A loop phenylalanine stood at the center of the site on the target, nucleotide pyrophosphohydrolase, surrounded by both chains of the starting antibody Fv. All structures and binding outcomes here were computed, and none was tested by experiment.

Target: MESLNKILDTSFVAGLARDPKDVALKVGEESGELQSAILYNETMENVVNETSDIIISSVDCAFLYYRNKGFITKENFISLLEDSISKKVDKWYKKYVEDLE

Starting Fv: VH: DVQLQESGPGLVKPSQSLSLTCSVTGYSITSGYYLSWIRQFPGNKLEWMGYIYSDGTKKFNPSLKSRFSITRDTSKNQFFLKLNSVTTEDTATYYCTRISEDESGLAFWGQGTSVTVSS VL: DIQLTQTTSSLSASLGDRVTISCRASQDILKLLNWYQQKPDGTVKLLIYYASRLASGVPSRFTASGSGRDYSLAISNLEQEDIATYFCQQGLQLPATFGGGTKLEIK

A model of the two together, with the target as the first chain:
């Protein structure tokens, strides 16, 4: 996923001398901004931008966390995250299909 | 053409300090890298000793306690290992390694340098 | 610390054979498992990352699989250049740790 690669390359360059707790708080802030955008019926552009900010900050947070706890390279983390997303989407799809039958 | 080359004394007496140099050619050590030391004991066991990341963050194997440090000299494109208070159990082949942002693991290893700790 | 066990320390096989090398972790490592090849001259090469993905330039006769605690590396159609010691390594938790190695010799 090209966008995921760009996020992780930027997180890699930003370095390890950042506290994952601070990035996690940023994720909360971006989540609140999306909620505000929906509640106040803001533009489609604002909604997309806040969605993007959540994705970027969440991926940066997780990569930073794994790099602080382990010895994780970008390609290993991409693989881990892609597998996790795939499994969770499959689970979600099954639930929807089974509820319709 | 990325190369890493370890250098330093092959023999060290117990209780002294071991100092090794990793010389890097083909890449600058100043951008987006893990610079690591790994040692291989007699009998082939590998031990990850620690790394320094390009932003100065360091992580070390707790088994080395406070004896181990990594430093670097960016003007010489070198990084260094220092291991204090050595014993015969520190006898090993020492490797330096590098990982950059485009790598999936420890893709670049030096040739290794043999160090014997003996009276 | 997460221990990696390679129960087979040495293997002997013939050219053209298929061999399998096992690695078992002391806990689930979420496929964060790499395989390395160390040639007799001491040079080390990354073969596999994320349990099953080939590193750049590695021949397709190397394959690997695993999840949870159990991982394996297979080498098909063995060639003389495959004489080496093979190590697994986990990156989930610091300190990074390695298996004890499996030495492959060709009869």
């Amino acid at each position: 996923m090209e966008s995921l690669n760009k996020i992780l390359d930027t997180s890699f360059v930003a370095g390890l001398a950042r506290d994952p707790k601070d990035v996690a708080l940023k994720v909360g802030e971006e989540s609140g901004e999306l909620q505000s955008a929906i509640l106040y019926n803001e533009t489609m552009e604002n909604v997309v931008n806040e969605t993007s900010d959540i994705i970027i900050s969440s991926v940066d947070c997780a990569f930073l966390y794994y790099r602080n706890k382990g010895f994780i390279t970008k390609e290993n983390f991409i693989s881990l995250l892609e597998d996790s997303i795939s499994k969770k989407v499959d689970k979600w799809y099954k639930k929807y299909v089974e509820d319709l039958e | 053409d990325v190369q890493l080359q370890e250098s330093g004394p092959g023999l060290v007496k117990p209780s002294q300090s071991l100092s090794l140099t990793c010389s890097v050619t083909g890449y600058s050590i100043t951008s987006g890298y893990y610079l690591s030391w790994i040692r291989q004991f007699p009998g082939n066991k590998l031990e990850w000793m620690g790394y320094i990341y390009s932003d100065g963050t360091k992580k070390f194997n707790p088994s080395l306690k406070s004896r181990f440090s990594i430093t670097r000299d960016t003007s010489k494109n070198q990084f260094f290992l220092k291991l204090n208070s050595v014993t015969t159990e520190d006898t090993a082949t020492y490797y330096c390694t590098r990982i950059s942002e485009d790598e999936s693991g420890l893709a670049f290893w030096g040739q290794g340098t043999s160090v014997t700790v003996s009276s | 610390d997460i221990q990696l066990t390679q129960t087979t320390s040495s293997l002997s096989a013939s050219l053209g054979d298929r061999v399998t090398i096992s690695c078992r972790a002391s806990q689930d490592i979420l496929k964060l498992l790499n395989w390395y090849q160390q040639k007799p001259d001491g040079t080390v090469k990354l073969l596999i990352y994320y349990a099953s993905r080939l590193a750049s330039g590695v021949p397709s006769r190397f394959t690997a699989s695993g999840s949870g605690r159990d991982y394996s590396l297979a080498i098909s159609n063995l060639e003389q250049e495959d004489i080496a010691t093979y190590f697994c390594q986990q990156g989930l938790q610091l300190p990074a740790t390695f298996g004890g190695g499996t030495k492959l010799e060709i009869k």

Antibody residues are marked heavy or light and numbered sequentially along each chain; all others belong to the target.

## Design 1: light 50

Light Tyr50→Phe altered a CDR-L2 residue that lay against target Ser79, Leu80 and Asp83, hydrogen-bonding to Asp83 and, through its backbone, Asn76. Predicted affinity decreased sharply. No reliable pose emerged, suggesting that the hydroxyl's bond to Asp83 mattered.

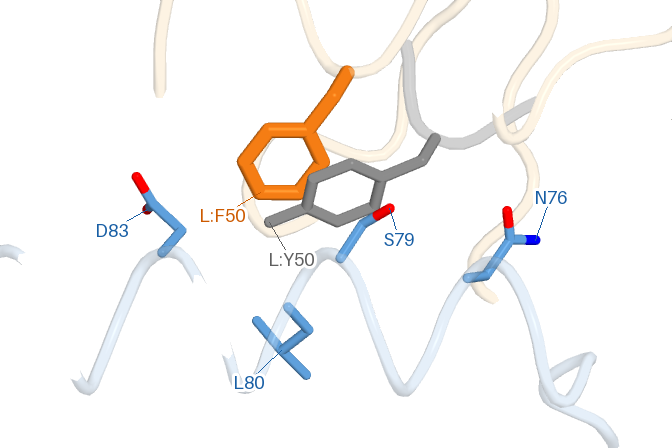
Light Tyr50→Phe (old side chain gray, new orange) with target Asn76, Ser79, Leu80 and Asp83 (blue). Throughout, dashed lines are the polar contacts of just the one model drawn; the description keeps to bonds found in a majority of the models.

## Design 2: light 32

Light Leu32→Glu put a charge where CDR-L1 touched target Ile72 and Asn76. It was computed to be unfavorable. Glutamate hydrogen-bonded to Thr73 and Asn76, but the pose shifted and heavy Tyr34 and heavy Tyr53 lost Phe12, probably outweighing the gain.

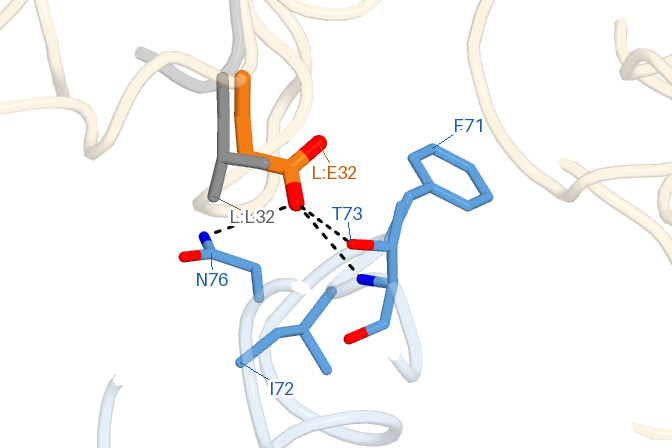
Light Leu32→Glu with target Ile72, Thr73 and Asn76, the old binder overlaid on the new pose.

## Design 3: light 93

Light Gln93→Pro replaced a CDR-L3 residue that grazed target Lys69 and Gly70. Predicted affinity decreased. Proline still brushed Lys69, but despite gains elsewhere, heavy Tyr34 lost Phe12 and heavy Leu106 lost Phe71. A stiffer loop may have reseated the antibody.

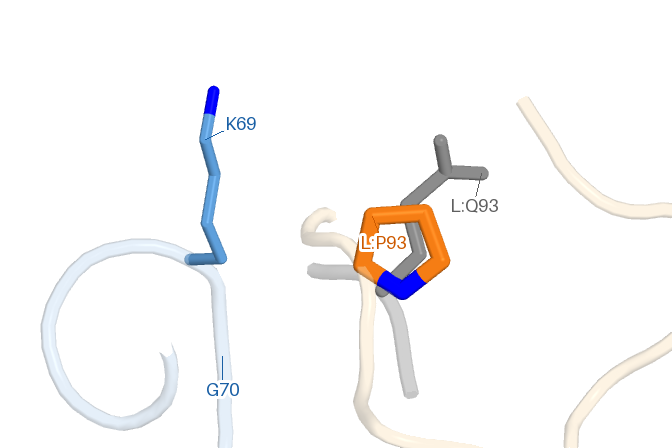
Light Gln93→Pro beside target Lys69 and Gly70.

## Design 4: heavy 53, light 94

Heavy Tyr53→Leu accompanied light Leu94→Arg. The CDR-H2 tyrosine had covered target Phe12, Gly15 and Leu16, bonding to Arg67 and the Phe12 backbone; the CDR-L3 leucine had lined Lys69 through Phe71. The pair was expected to reduce affinity greatly. No dependable pose remained, and neither substitution could be blamed alone.

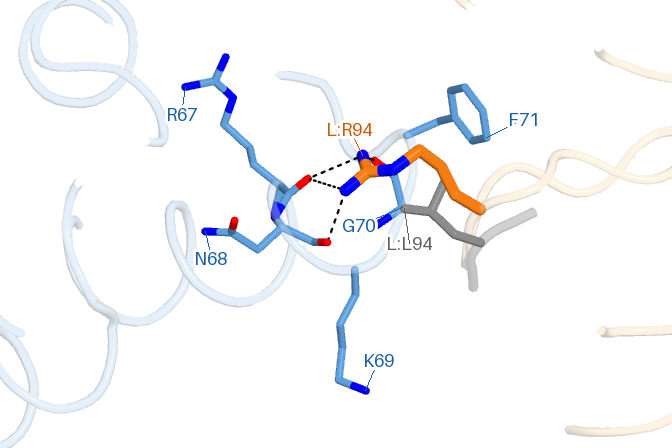
Light Leu94→Arg with target Arg67 through Phe71.

## Design 5: light 91

Light Gly91→Phe added a ring where the CDR-L3 backbone hydrogen-bonded to that of target Phe71. This was computed to be strongly unfavorable. The complex could not be placed with confidence, perhaps because so close an approach left no room for bulk.

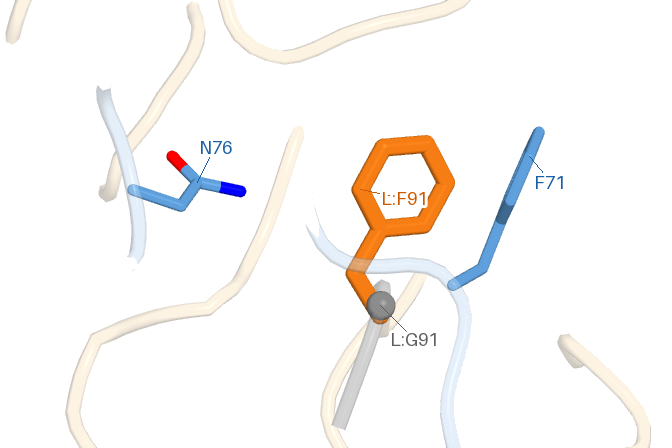
Light Gly91→Phe near target Phe71 and Asn76.

## Design 6: light 53 and 96

Light Arg53→Lys came with light Ala96→Pro. The CDR-L2 arginine had bonded to target Ser79 and formed a salt bridge with Glu82; the CDR-L3 alanine had touched Phe71. Predicted affinity increased, and this design replaced the start as the reference. Lysine kept only the Ser79 hydrogen bond, while proline met Phe71, possibly more snugly, though their contributions were not separated.

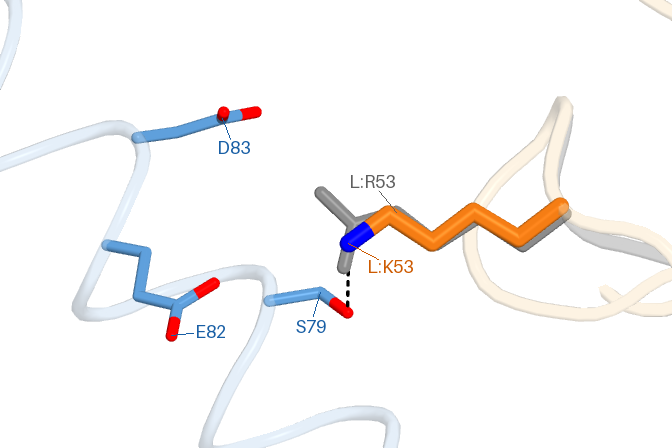
Light Arg53→Lys with target Ser79, Glu82 and Asp83.

## Design 7: heavy 34, light 50

Heavy Tyr34→Thr removed a CDR-H1 ring touching target Phe12 and Phe71, while light Tyr50→Phe again deleted the hydroxyl by Asp83. A large decrease in predicted affinity followed. No credible pose was found; since the light substitution had done that alone, the threonine's effect stayed unknown.

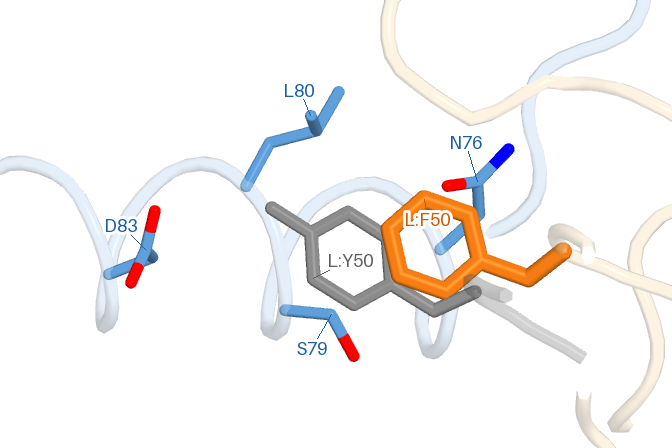
Light Tyr50→Phe beside target Asn76, Ser79, Leu80 and Asp83.

## Design 8: heavy 33

Heavy Tyr33→Phe trimmed a CDR-H1 residue that skimmed target Phe12. Predicted affinity was essentially unchanged, and the reference stood. Phenylalanine made no lasting contact, so this peripheral hydroxyl seemed dispensable.

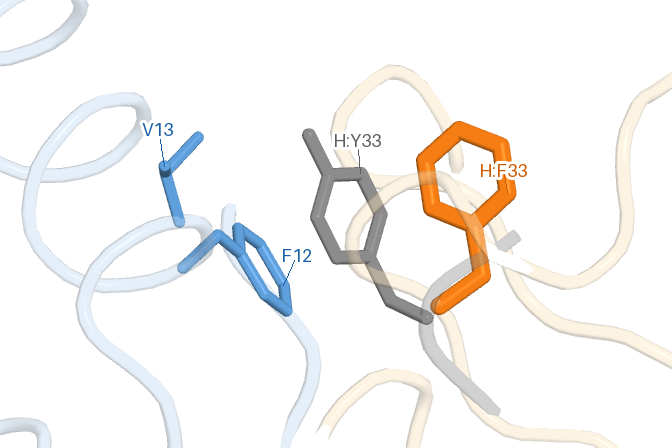
Heavy Tyr33→Phe near target Phe12 and Val13.

## Design 9: light 96

Light Pro96→Leu enlarged a side chain resting on target Phe71. It was expected to reduce affinity. Leucine still reached Phe71, but heavy Ser104 lost its backbone bond to Asn76. The position apparently suited a compact residue.

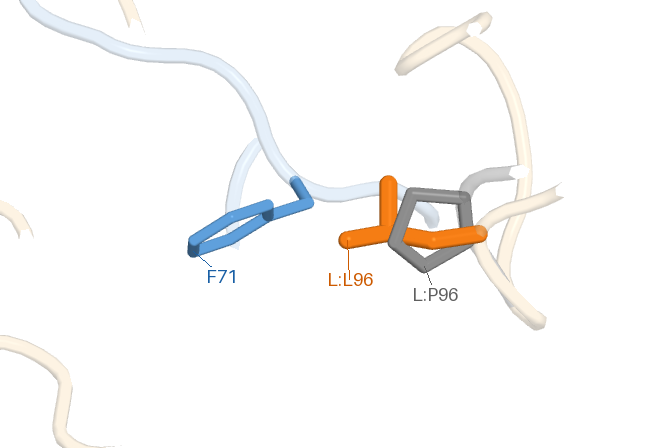
Light Pro96→Leu with target Phe71.

## Design 10: heavy 107

Heavy Ala107→Asn changed a CDR-H3 residue with no persistent target contact. The substitution was computed to be favorable and entered the reference. Asparagine made no such contact either, leaving the gain unexplained.

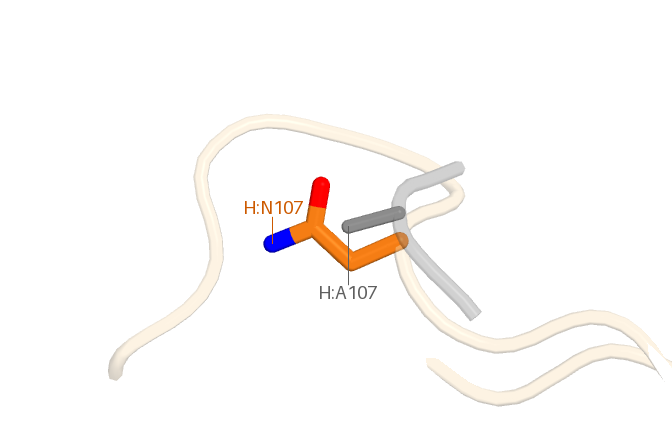
Heavy Ala107→Asn, with no target residue close enough to draw.

## Design 11: light 50 and 96

Light Tyr50→Leu and light Pro96→Lys replaced partners of target Asp83 and Phe71, respectively. Predicted affinity decreased steeply. The pose became uncertain; losing the tyrosine and putting a charge against a nonpolar ring were both plausible causes.

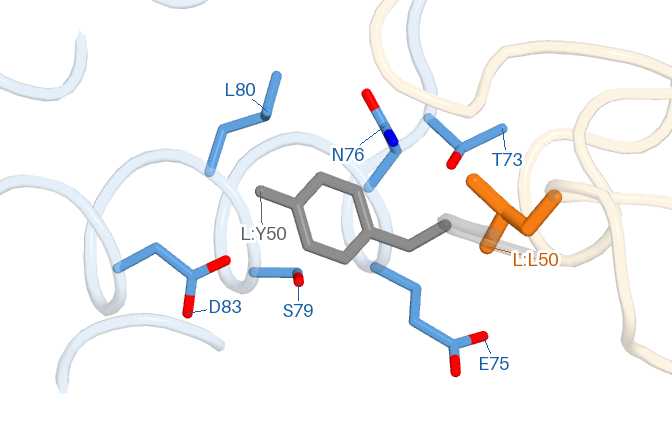
Light Tyr50→Leu with target Asn76, Ser79, Leu80 and Asp83.

## Design 12: heavy 59

Heavy Lys59→Gln neutralized a CDR-H2 residue hydrogen-bonded to the backbone of target Asn68. The computed effect was unfavorable. Glutamine only brushed Asn68, probably lacking the reach or charge to hold its carbonyl.

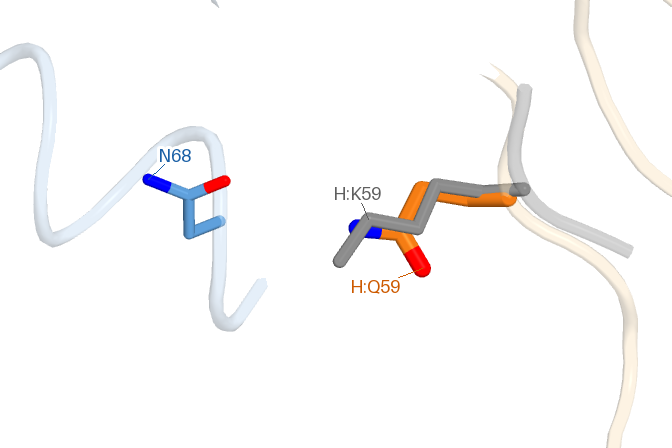
Heavy Lys59→Gln beside target Asn68.

## Design 13: heavy 102, light 50

Heavy Asp102→His removed a CDR-H3 negative charge near target Asp9, and light Tyr50→Ser removed the ring spanning Ser79, Leu80 and Asp83. Together they were expected to reduce affinity markedly. Histidine grazed Lys74 and Glu75, while serine bonded only to Asn76. Lost tyrosine contacts likely outweighed any relief of repulsion.

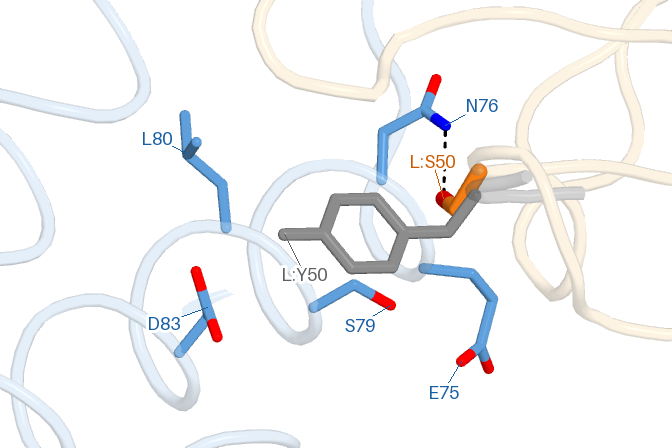
Light Tyr50→Ser with target Asn76, Ser79, Leu80 and Asp83.

## Design 14: heavy 36 and 101

Heavy Ser36→Tyr was paired with heavy Glu101→Gly. The CDR-H1 serine had scarcely reached target Phe71; the CDR-H3 glutamate had touched Phe12 and bonded through its backbone to Lys74. The combination was computed to be highly unfavorable. Glycine held no stable contact, and the new tyrosine met Phe71 while heavy Tyr34 and heavy Tyr51 lost it, suggesting crowding, though either substitution could have contributed.

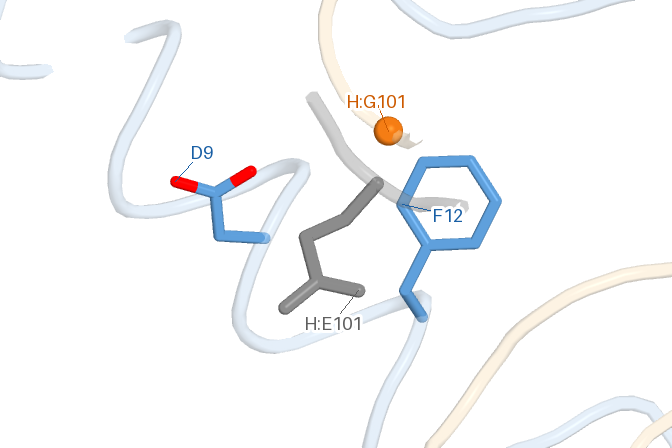
Heavy Glu101→Gly near target Asp9 and Phe12.

## Design 15: heavy 100

Heavy Ser100→Thr added a methyl group in CDR-H3, at the fringe of target Phe12. Predicted affinity increased, making this the reference. Threonine stayed peripheral, but heavy Tyr34 gained Leu16 contact and an Arg67 hydrogen bond, and heavy Asp55 shifted its packing from Gly15 to Ala17. The benefit was probably indirect.

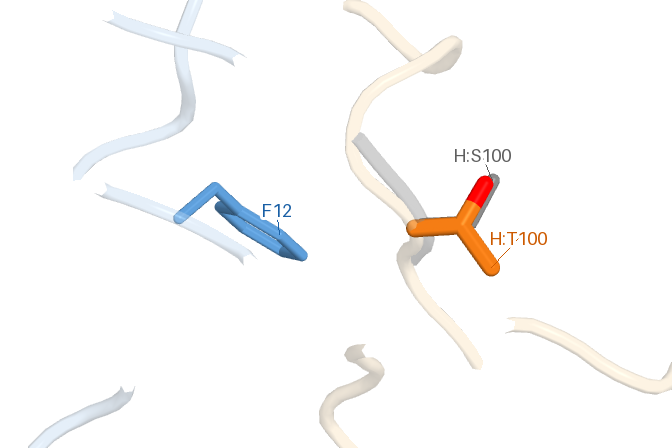
Heavy Ser100→Thr with target Phe12.

## Design 16: heavy 31

Heavy Ser31→His enlarged a CDR-H1 residue just touching target Val13. With predicted affinity about level, the reference was kept. Histidine settled against Val13, but heavy Tyr34 lost its Arg67 bond, among other changes that may have canceled out.

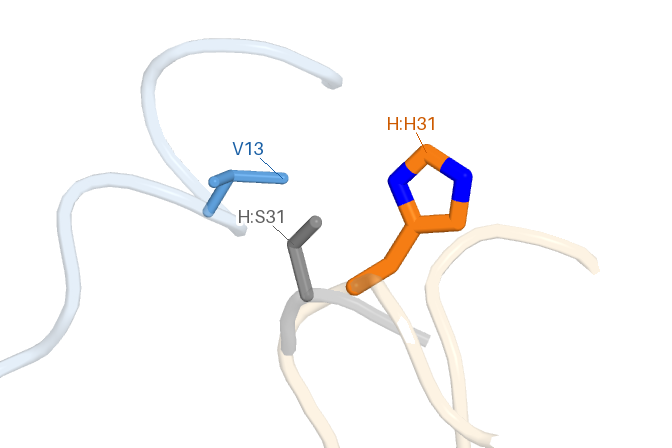
Heavy Ser31→His beside target Val13.

## Design 17: heavy 51

Heavy Tyr51→Arg replaced a CDR-H2 ring lying against target Leu16 and Phe71. It was expected to reduce affinity substantially. Arginine bonded to the Arg67 backbone but gave up both nonpolar contacts, apparently a poor trade in this hydrophobic patch.

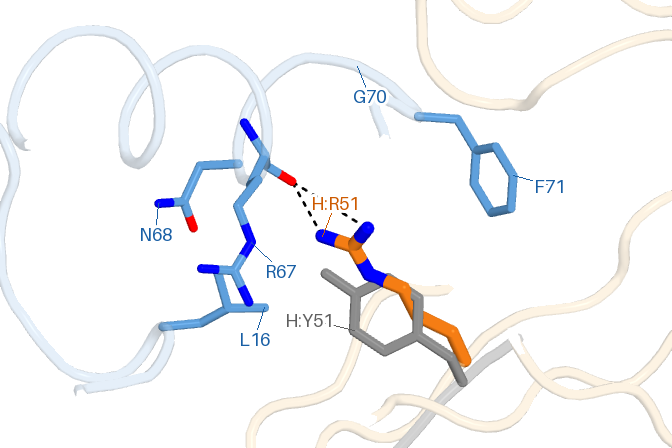
Heavy Tyr51→Arg with target Leu16, Arg67 and Phe71.

## What the predictions favored

Design 15 was best overall, with predicted affinity far above the start and a confidently modelled interface. It carried light Arg53→Lys, light Ala96→Pro, heavy Ala107→Asn and heavy Ser100→Thr.

Final Fv: VH: DVQLQESGPGLVKPSQSLSLTCSVTGYSITSGYYLSWIRQFPGNKLEWMGYIYSDGTKKFNPSLKSRFSITRDTSKNQFFLKLNSVTTEDTATYYCTRITEDESGLNFWGQGTSVTVSS VL: DIQLTQTTSSLSASLGDRVTISCRASQDILKLLNWYQQKPDGTVKLLIYYASKLASGVPSRFTASGSGRDYSLAISNLEQEDIATYFCQQGLQLPPTFGGGTKLEIK

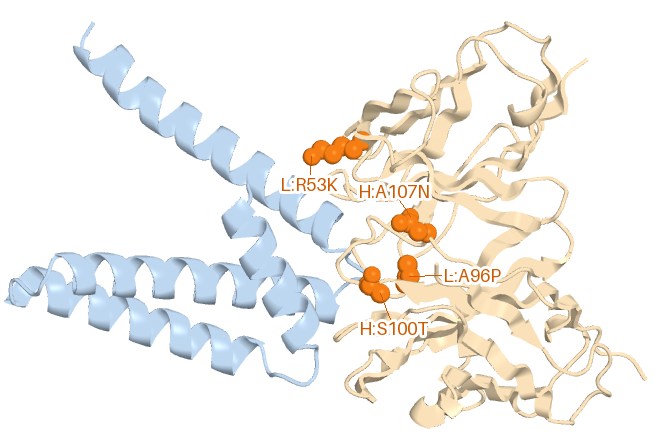
The final complex, with the target pale blue, the binder pale orange and side chains differing from the start as orange spheres.

The predictions favored a close, nonpolar enclosure for target Phe71: aromatic heavy Tyr34 and heavy Tyr51, aliphatic heavy Ile99, heavy Leu106 and light Leu94, and compact light Pro96, with light Gly91 allowing a backbone bond. Several of these roles rested on modelled contacts rather than isolated substitutions.

On one flank, heavy Tyr34 and heavy Tyr53 offered rings to Phe12 and Leu16 and hydrogen bonds to Arg67, while the long heavy Lys59 reached Asn68. On the other, the helix bearing Asp83 called for light Tyr50, hydroxyl included.

The predictions argued against bulk at light 91 or light 96, glutamate at light 32, arginine at heavy 51 and proline at light 93. New hydrogen bonds did not compensate for lost aromatic packing; the computed gains came from modest substitutions that left it intact.